The target is a DUF1456 family protein from Pasteurellaceae, possibly a single domain of it, and the binder is a nanobody of 112 residues.

Target sequence: MIKLLDFMDNNDTFQHLLYLTGFVKDNERLIKLLEEKGFSVTKANIKSWRRKSGKPNSRPVPSRILYALFELLFAQKNQNPDFFEYPKETKNSEQ

Starting nanobody: EVQLVESGGGLVQAGGSLRLSCVASGIRVDEFEMAWYRQPPGNERDWVATIFDDDLDYADSVKGRFTVSRDNAKNTLYLQMNSLEPEDTATYYCWDRLFNIWGQGTLVTVSS

Structure prediction before any mutation:
């Protein structure tokens, strides 16, 4: 059953930011960049934040981590305005 | 563009087995959470199984009979269905959490 709870939450947003920044394939680089910003982040943290809310071992991603990822995305976009493009919706998409 | 295409459905007698495939394009099956759902005739879509990294979750009604797996080289998600029962009759859908994209579905009919 699809409900209003299927709207994006922080963990869904985190997954989208990982996709847009390219960090989904390189968690070690993400951890290093976050450490440079003053965050102590482990691979276990990242896995827990990638997990859908309500599932075992899911933890909500802190908002400050989302802001840091958004800053990294913005820096990339400022250097290359064509850096990312959102996927187009298709007719097969359902909520 | 992200696309999911299911196949492998068909008519099978109770107690039989089928393996469904979901070929993905535009995303990698091994990077983000994916799932199988099913929609019995005249009913709502029900969750069947989820795969996320090495974590596998199953609905109670299929636990022990169904197995989700993937082949990363073929970018394909599988649902192995054993000991099929008439209650398993449904259209089976592959689902991608990242973009909330569904495949077209593949029909499984289990006769008694």
């Amino acid at each position: 059953m699809i409900k209003l709870l299927d709207f994006m939450d922080n963990n869904d947003t985190f997954q989208h930011l990982l996709y847009l920044t390219g960090f989904v394939k390189d968690n070690e680089r993400l951890i290093k960049l976050l450490e440079e910003k003053g965050f102590s982040v482990t691979k276990a943290n990242i896995k827990s934040w990638r997990r859908k809310s309500g599932k075992p071992n899911s933890r909500p991603v802190p908002s400050r981590i989302l802001y840091a990822l958004f800053e990294l995305l913005f820096a990339q976009k400022n250097q290359n305005p064509d850096f990312f493009e959102y996927p187009k919706e298709t007719k097969n998409s359902e909520q | 563009e992200v696309q999911l295409v299911e196949s492998g459905g068909g008519l099978v007698q109770a107690g039989g087995s089928l393996r469904l495939s979901c070929v993905a394009s535009g995303i990698r099956v091994d990077e983000f959470e994916m799932a199988w759902y099913r929609q019995p005739p005249g009913n709502e879509r029900d969750w069947v199984a989820t795969i996320f990294d090495d974590d596998l979750d199953y609905a109670d009604s299929v636990k022990g009979r169904f197995t989700v797996s993937r082949d990363n080289a073929k970018n394909t998600l599988y649902l192995q269905m054993n000991s099929l029962e008439p209650e398993d009759t449904a259209t089976y859908y592959c689902w991608d959490r990242l973009f909330n994209i569904w495949g077209q579905g593949t029909l499984v009919t289990v006769s008694s």

The target's site combines helical residues, including Asp12, Gln15, His16, Tyr19, Val24, Lys47 and Arg50, with loop residues such as Arg51, Lys52 and Asn57. Numbering is sequential along each chain, with no antibody scheme applied. Every structure and binding outcome described here was computed, not measured.

## Variant 1: R97Q

R97Q, in the nanobody's CDR3, was predicted to be neutral. Neither the starting design nor this variant had a reliable placement on the target, so removing the charge could not be interpreted structurally. The starting design was kept.

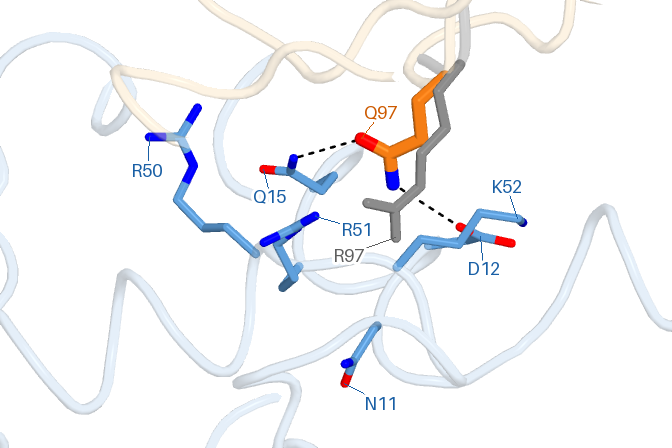
R97Q near target Asp12, Gln15 and Lys52, with the old side chain gray, the new one orange and target residues blue. Throughout, dashed lines are the polar contacts of just the one model drawn; the text goes by what most predictions agree on, which may be fewer bonds.

## Variant 2: D53P

Computed binding went down with D53P, in CDR2. Proline restricts a loop's backbone, but with the binding mode still uncertain, the cause was unclear.

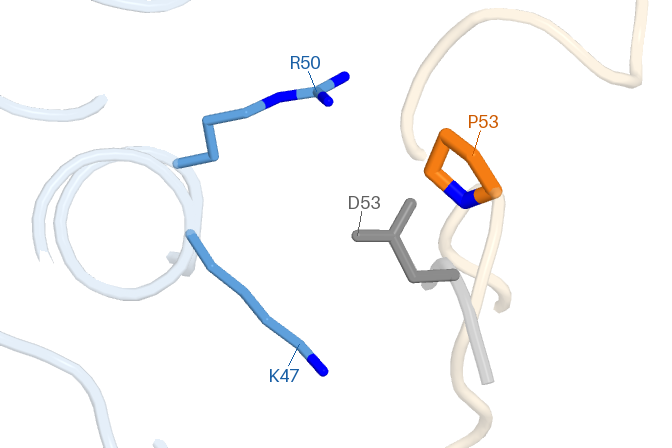
D53P with target Lys47 and Arg50.

## Variant 3: F99I

F99I, in CDR3, was predicted to be deleterious. It traded an aromatic ring for a smaller, branched side chain, though there were no dependable contacts to explain the decline.

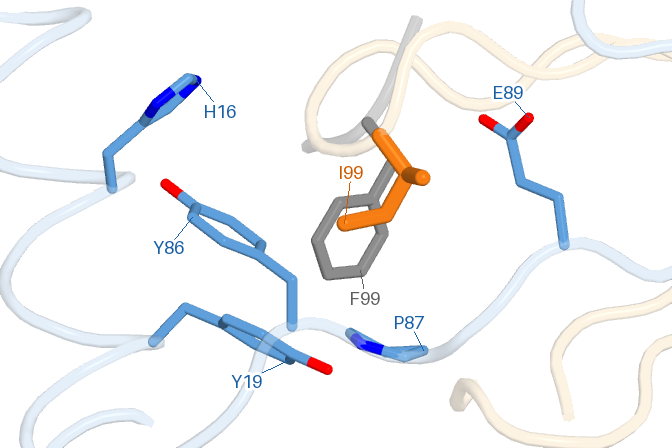
F99I with target residues including His16 and Tyr19.

## Variant 4: D53L

With D53L, predicted affinity increased. The nanobody now took up a credible position, with its Leu53 against target Lys47. Lysine's hydrocarbon stem can offer leucine a nonpolar surface, which may have helped. This became the best design so far.

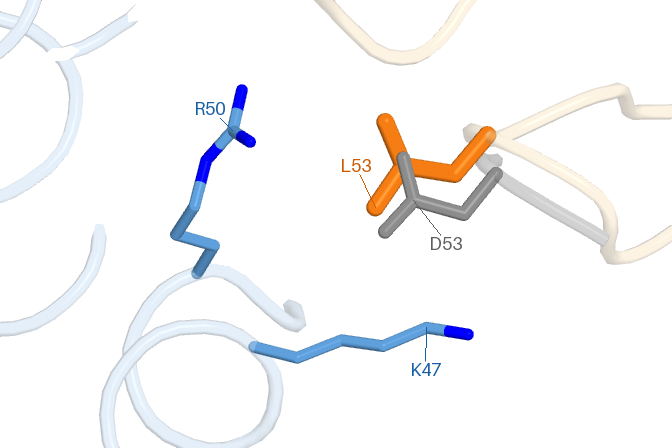
D53L with target Lys47 and Arg50.

## Variant 5: F52Q

F52Q made the nanobody much less likely to bind, by the model. Phe52, in CDR2, had rested against target Arg50 and Arg51; with glutamine, no clear binding mode remained. These arginines seemed to favor a nonpolar neighbor here.

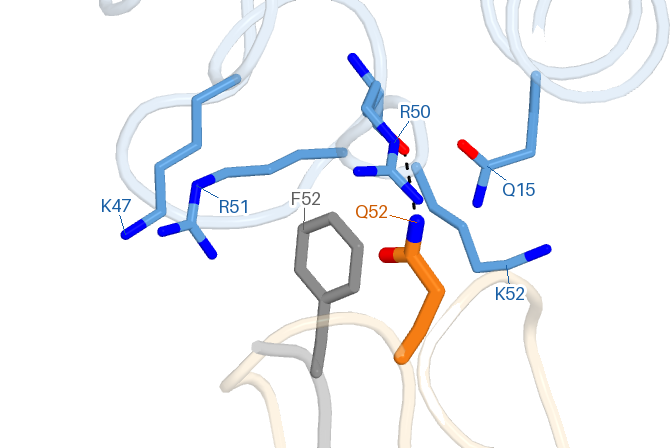
F52Q with target residues including Arg50 and Arg51.

## Variant 6: R97K

Computed binding fell sharply with R97K. The nanobody's Arg97 had touched target Lys52 despite their like charges, whereas the lysine variant could not be placed reliably. Both side chains are positive, so charge alone did not explain the difference.

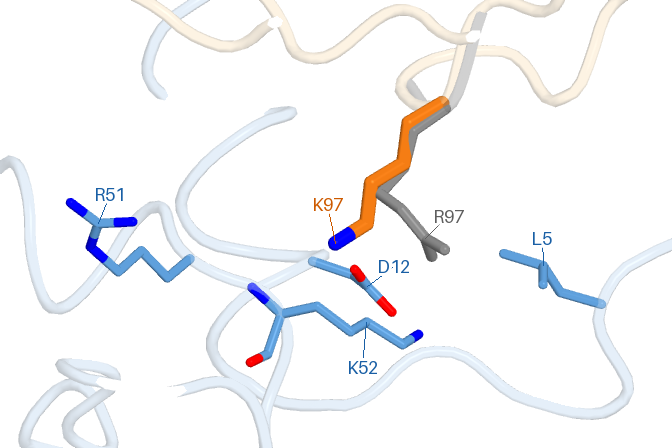
R97K, laid onto the earlier design's pose, with target residues including Asp12 and Lys52.

## Variant 7: E31D, F52D and R97Q

Together, E31D, F52D and R97Q were predicted to be strongly deleterious, and the placement became uncertain. Glu31, in CDR1, had touched target Val24, formed a salt bridge with Lys25 and hydrogen-bonded to Arg50 through backbone. The variant shortened that side chain and also replaced the residues lying against target Arg50, Arg51 and Lys52, so no single mutation could be blamed.

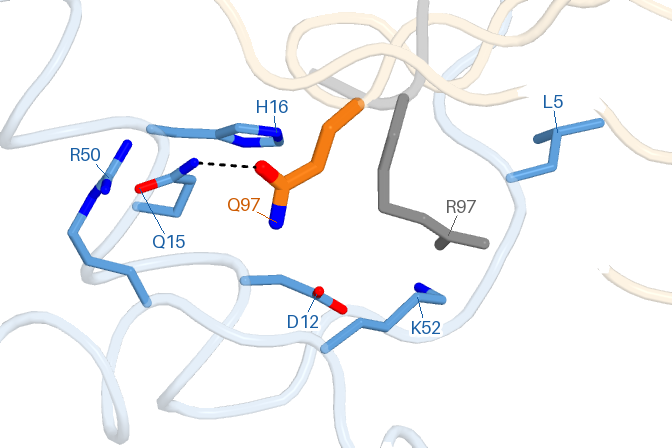
R97Q, one of this variant's mutations, with target residues including Asp12, Gln15 and Lys52.

## Variant 8: I101L

I101L left computed binding essentially unchanged. Neither side chain at this CDR3 position contacted the target consistently, which fitted an indifference to the swap. The D53L design remained the best so far.

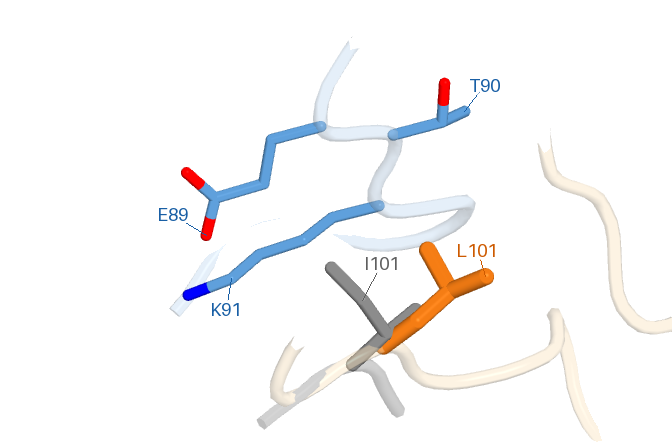
I101L with target Glu89, Thr90 and Lys91.

## Variant 9: R97Y

R97Y was predicted to be beneficial. Tyrosine kept the contact with target Lys52 without the charge repulsion, reached Gln15 and His16, and hydrogen-bonded to Asp12. A neutral ring with a polar tip apparently suited this mixed surface. The nanobody shifted, its Leu98 losing target Gln15 and its Phe99 losing His16, but R97Y was carried forward alongside D53L.

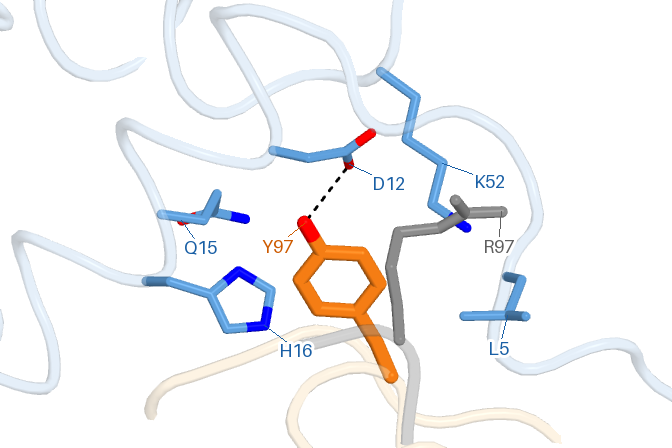
R97Y with target residues including Asp12, Gln15, His16 and Lys52.

## Variant 10: N100S

Predicted affinity decreased with N100S. Asn100, in CDR3, had only grazed target Lys3 and Leu4, and serine made no lasting contact, while the nanobody's Leu98 regained target Gln15. Such small changes did not clearly account for the loss.

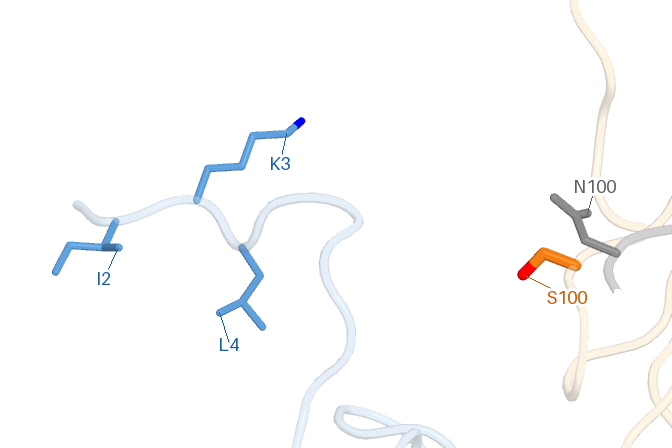
N100S with target Ile2, Lys3 and Leu4.

## Variant 11: Y97N

Y97N sent computed binding steeply down. Asparagine still touched target Lys52 and bonded to the backbone of Arg50, but gave up Asp12, Gln15 and His16, probably for lack of reach. The nanobody moved, and its Glu31 left target Val24. New contacts from its Glu33, Phe52 and Asp57 to the target's Arg51–Lys52 loop did not compensate.

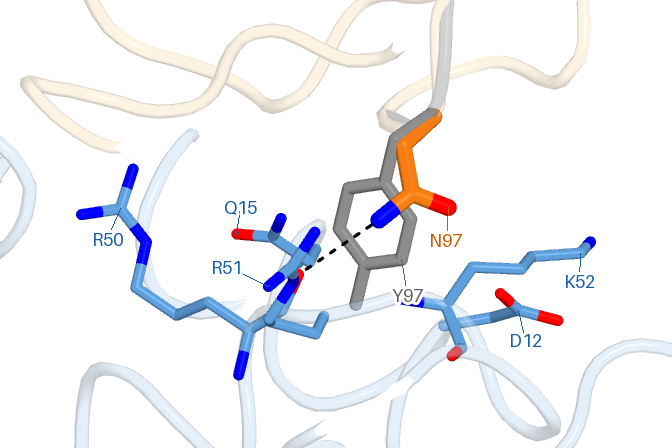
Y97N, with the old binder laid onto the new pose, near target Asp12, Gln15, Arg50 and Lys52.

## Variant 12: F32L

The F32L variant was less likely to bind, by the model. Phe32, in CDR1, had nestled against target Gln15, Tyr19 and Val24, whereas leucine merely brushed Gln15 and Tyr19, suggesting that this patch needed the larger ring. The nanobody shifted, again gaining contacts with target Arg51 and Lys52, while its Glu31 lost target Val24 and its Tyr97 lost Gln15.

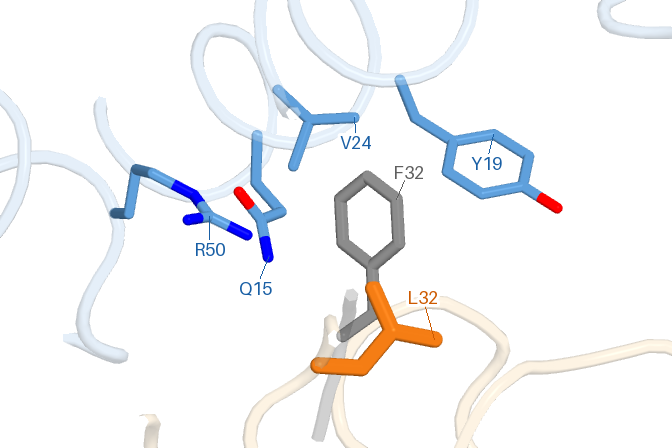
F32L with target Gln15, Tyr19, Val24 and Arg50.

## Variant 13: L98V

L98V caused a large decrease in predicted affinity. Valine preserved this CDR3 position's backbone hydrogen bond to target His16, but lay against Gln15 instead of His16 and Tyr19. Leucine's extra length probably mattered. As with F32L, the nanobody gained contacts on the target's loop while losing some on its helices.

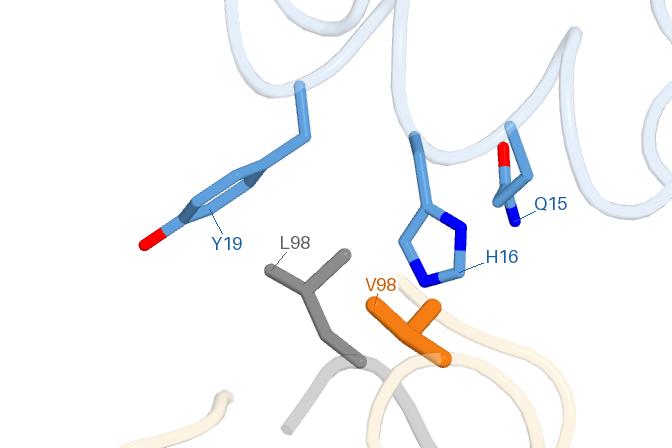
L98V with target Gln15, His16 and Tyr19.

## Variant 14: F52L

Computed binding went up with F52L. In the best design so far, Phe52 had touched only target Arg50; leucine reached Arg51 too, suggesting that nonpolar character mattered more here than a ring. As the nanobody repositioned, its Phe32 added target Leu18, and its Glu33 bonded to the backbone of target Lys52 and paired with Lys55. This time the loop gains came without sacrificing the helical contacts. F52L joined D53L and R97Y.

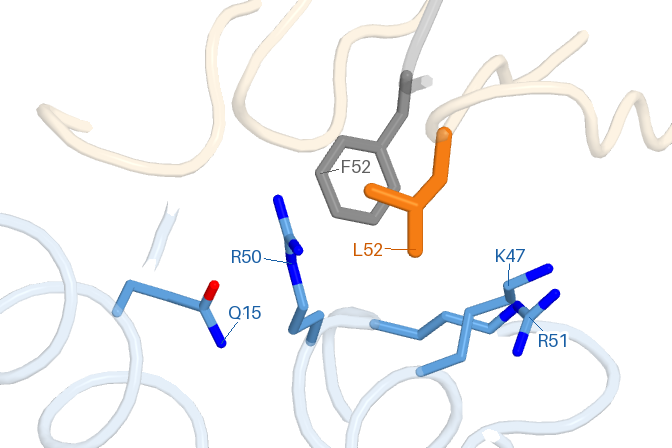
F52L with target residues including Arg50 and Arg51.

## Variant 15: F32E

F32E was predicted to be highly deleterious. The nanobody's Phe32 had covered target Gln15, Leu18, Tyr19 and Val24, and glutamate left no trustworthy binding mode. Burying a charge against this largely nonpolar patch was probably costly.

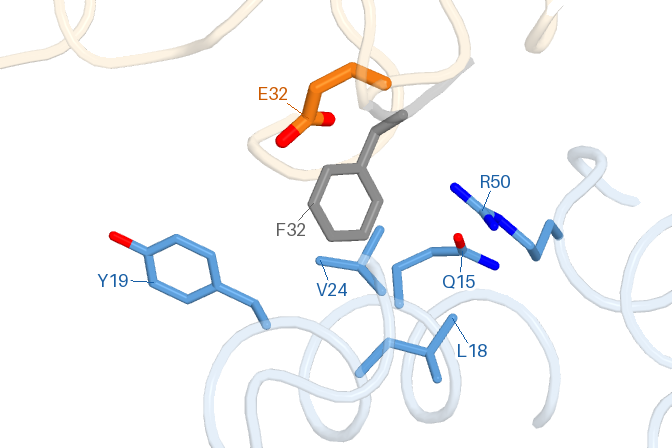
F32E, laid onto the earlier design's pose, with target residues including Leu18, Tyr19 and Val24.

## Variant 16: Y97K

With Y97K, the model found binding far less likely. The nanobody's Tyr97 had hydrogen-bonded to both the side chain and backbone of target Asp12, while also touching Gln15, Arg51 and Lys52. The lysine variant had no settled placement, plausibly because it lacked the ring and brought positive charge beside basic residues.

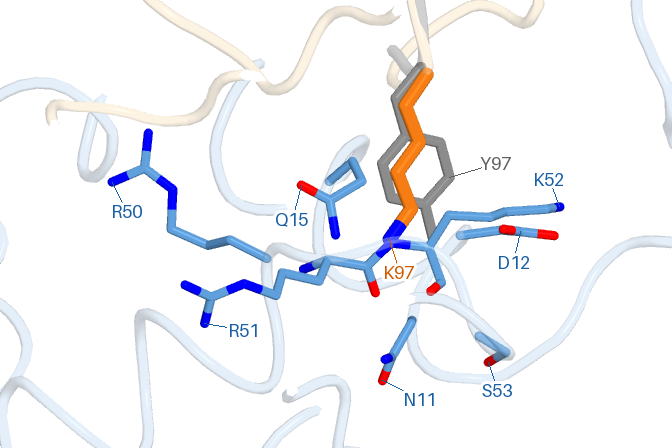
Y97K, laid onto the earlier design's pose, with target residues including Asp12, Arg51 and Lys52.

## Variant 17: E33W, W95D and Y97Q

Combining E33W, W95D and Y97Q greatly decreased predicted affinity and left the placement unresolved. The nanobody's Glu33 had bonded to target Lys52 and Lys55, its Trp95 in CDR3 had leaned on Lys52, and its Tyr97 had spanned Asp12 to Lys52. Each mutation altered a partner of that lysine, so their effects could not be separated.

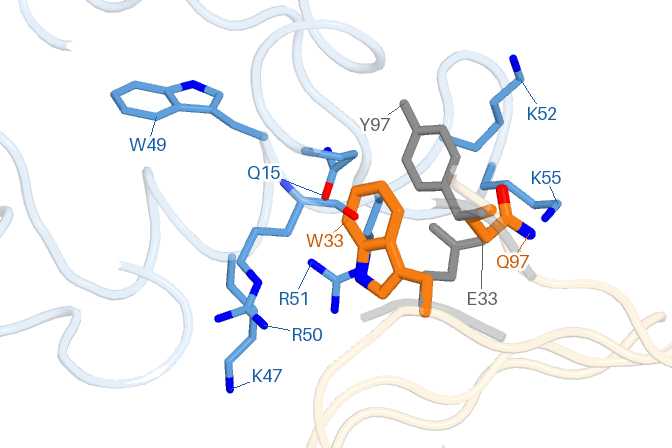
Y97Q and E33W, laid onto the earlier design's pose, with target residues including Arg51, Lys52 and Lys55.

## Variant 18: L53D, D54E and D57Y

Predicted affinity increased with the CDR2 combination L53D, D54E and D57Y. Leu53 had by now only skimmed target Lys47 and Arg50; the restored aspartate lay against Lys47 and formed a salt bridge with Arg50. Glu54 lightly touched target Lys47, where Asp54 had no steady partner. Tyr57 exchanged aspartate's contact with target Pro56 for packing against Arg51 and a hydrogen bond to Asn57.

The nanobody's Glu33 switched its salt bridge from target Lys55 to Arg51, and its Tyr37 and Trp47 also let go of Lys55. Acidic and aromatic side chains plausibly suited this basic surface, although no mutation could be credited alone. All three were kept.

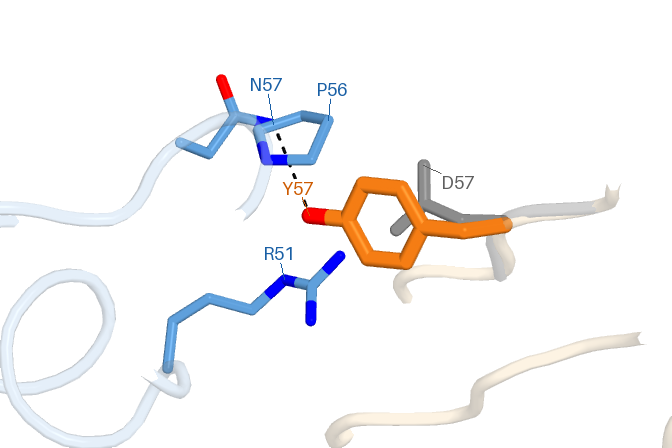
D57Y, with the old binder laid onto the new pose, near target Arg51, Pro56 and Asn57.

## The resulting design

Variant 18 was the best overall, with a confidently modelled interface and far better computed binding than the start. It carried F52L, D54E, D57Y and R97Y, with position 53 back to aspartate.

Final nanobody: EVQLVESGGGLVQAGGSLRLSCVASGIRVDEFEMAWYRQPPGNERDWVATILDEDLYYADSVKGRFTVSRDNAKNTLYLQMNSLEPEDTATYYCWDYLFNIWGQGTLVTVSS

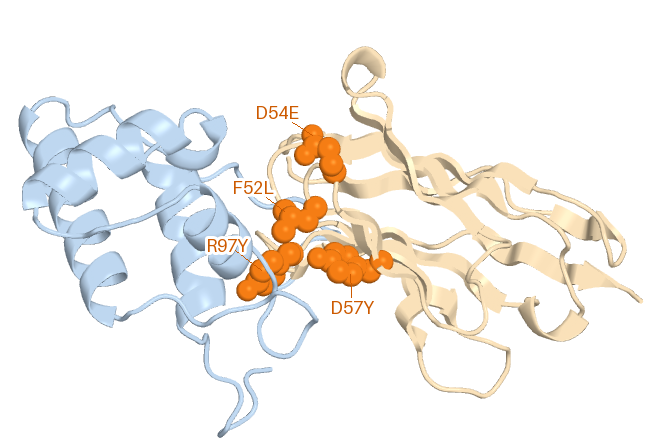
The final complex, with the target pale blue, the binder pale orange and side chains that differ from the start as orange spheres.

## What this target wants

On the target's helical patch, the predictions favored large nonpolar side chains: the nanobody's Phe32 against Gln15, Leu18, Tyr19 and Val24, and its Leu98 and Phe99 against His16 and Tyr19. At binder position 97 they favored tyrosine, which linked target Asp12 to Lys52.

Along the target's basic stretch, the favored design combined packing with opposite charge. Binder Leu52, Tyr57 and Trp95 lay against target Arg50, Arg51 or Lys52, while binder Glu33, Asp53 and Asp55 paired with Arg51, Arg50 and Lys47, respectively. Binder Glu31 lay against target Val24 and Lys25. Several of these residues were never varied alone, and the preference at binder position 53 seemed to depend on its surroundings.

The predictions argued against shrinking the binder's side chains at 32, 98 or 99, placing polar residues at 32 or 52, using lysine or asparagine at 97, and introducing proline at 53 or serine at 100. Extra contacts on the target's loop did not improve computed binding when they cost the hold on its helices.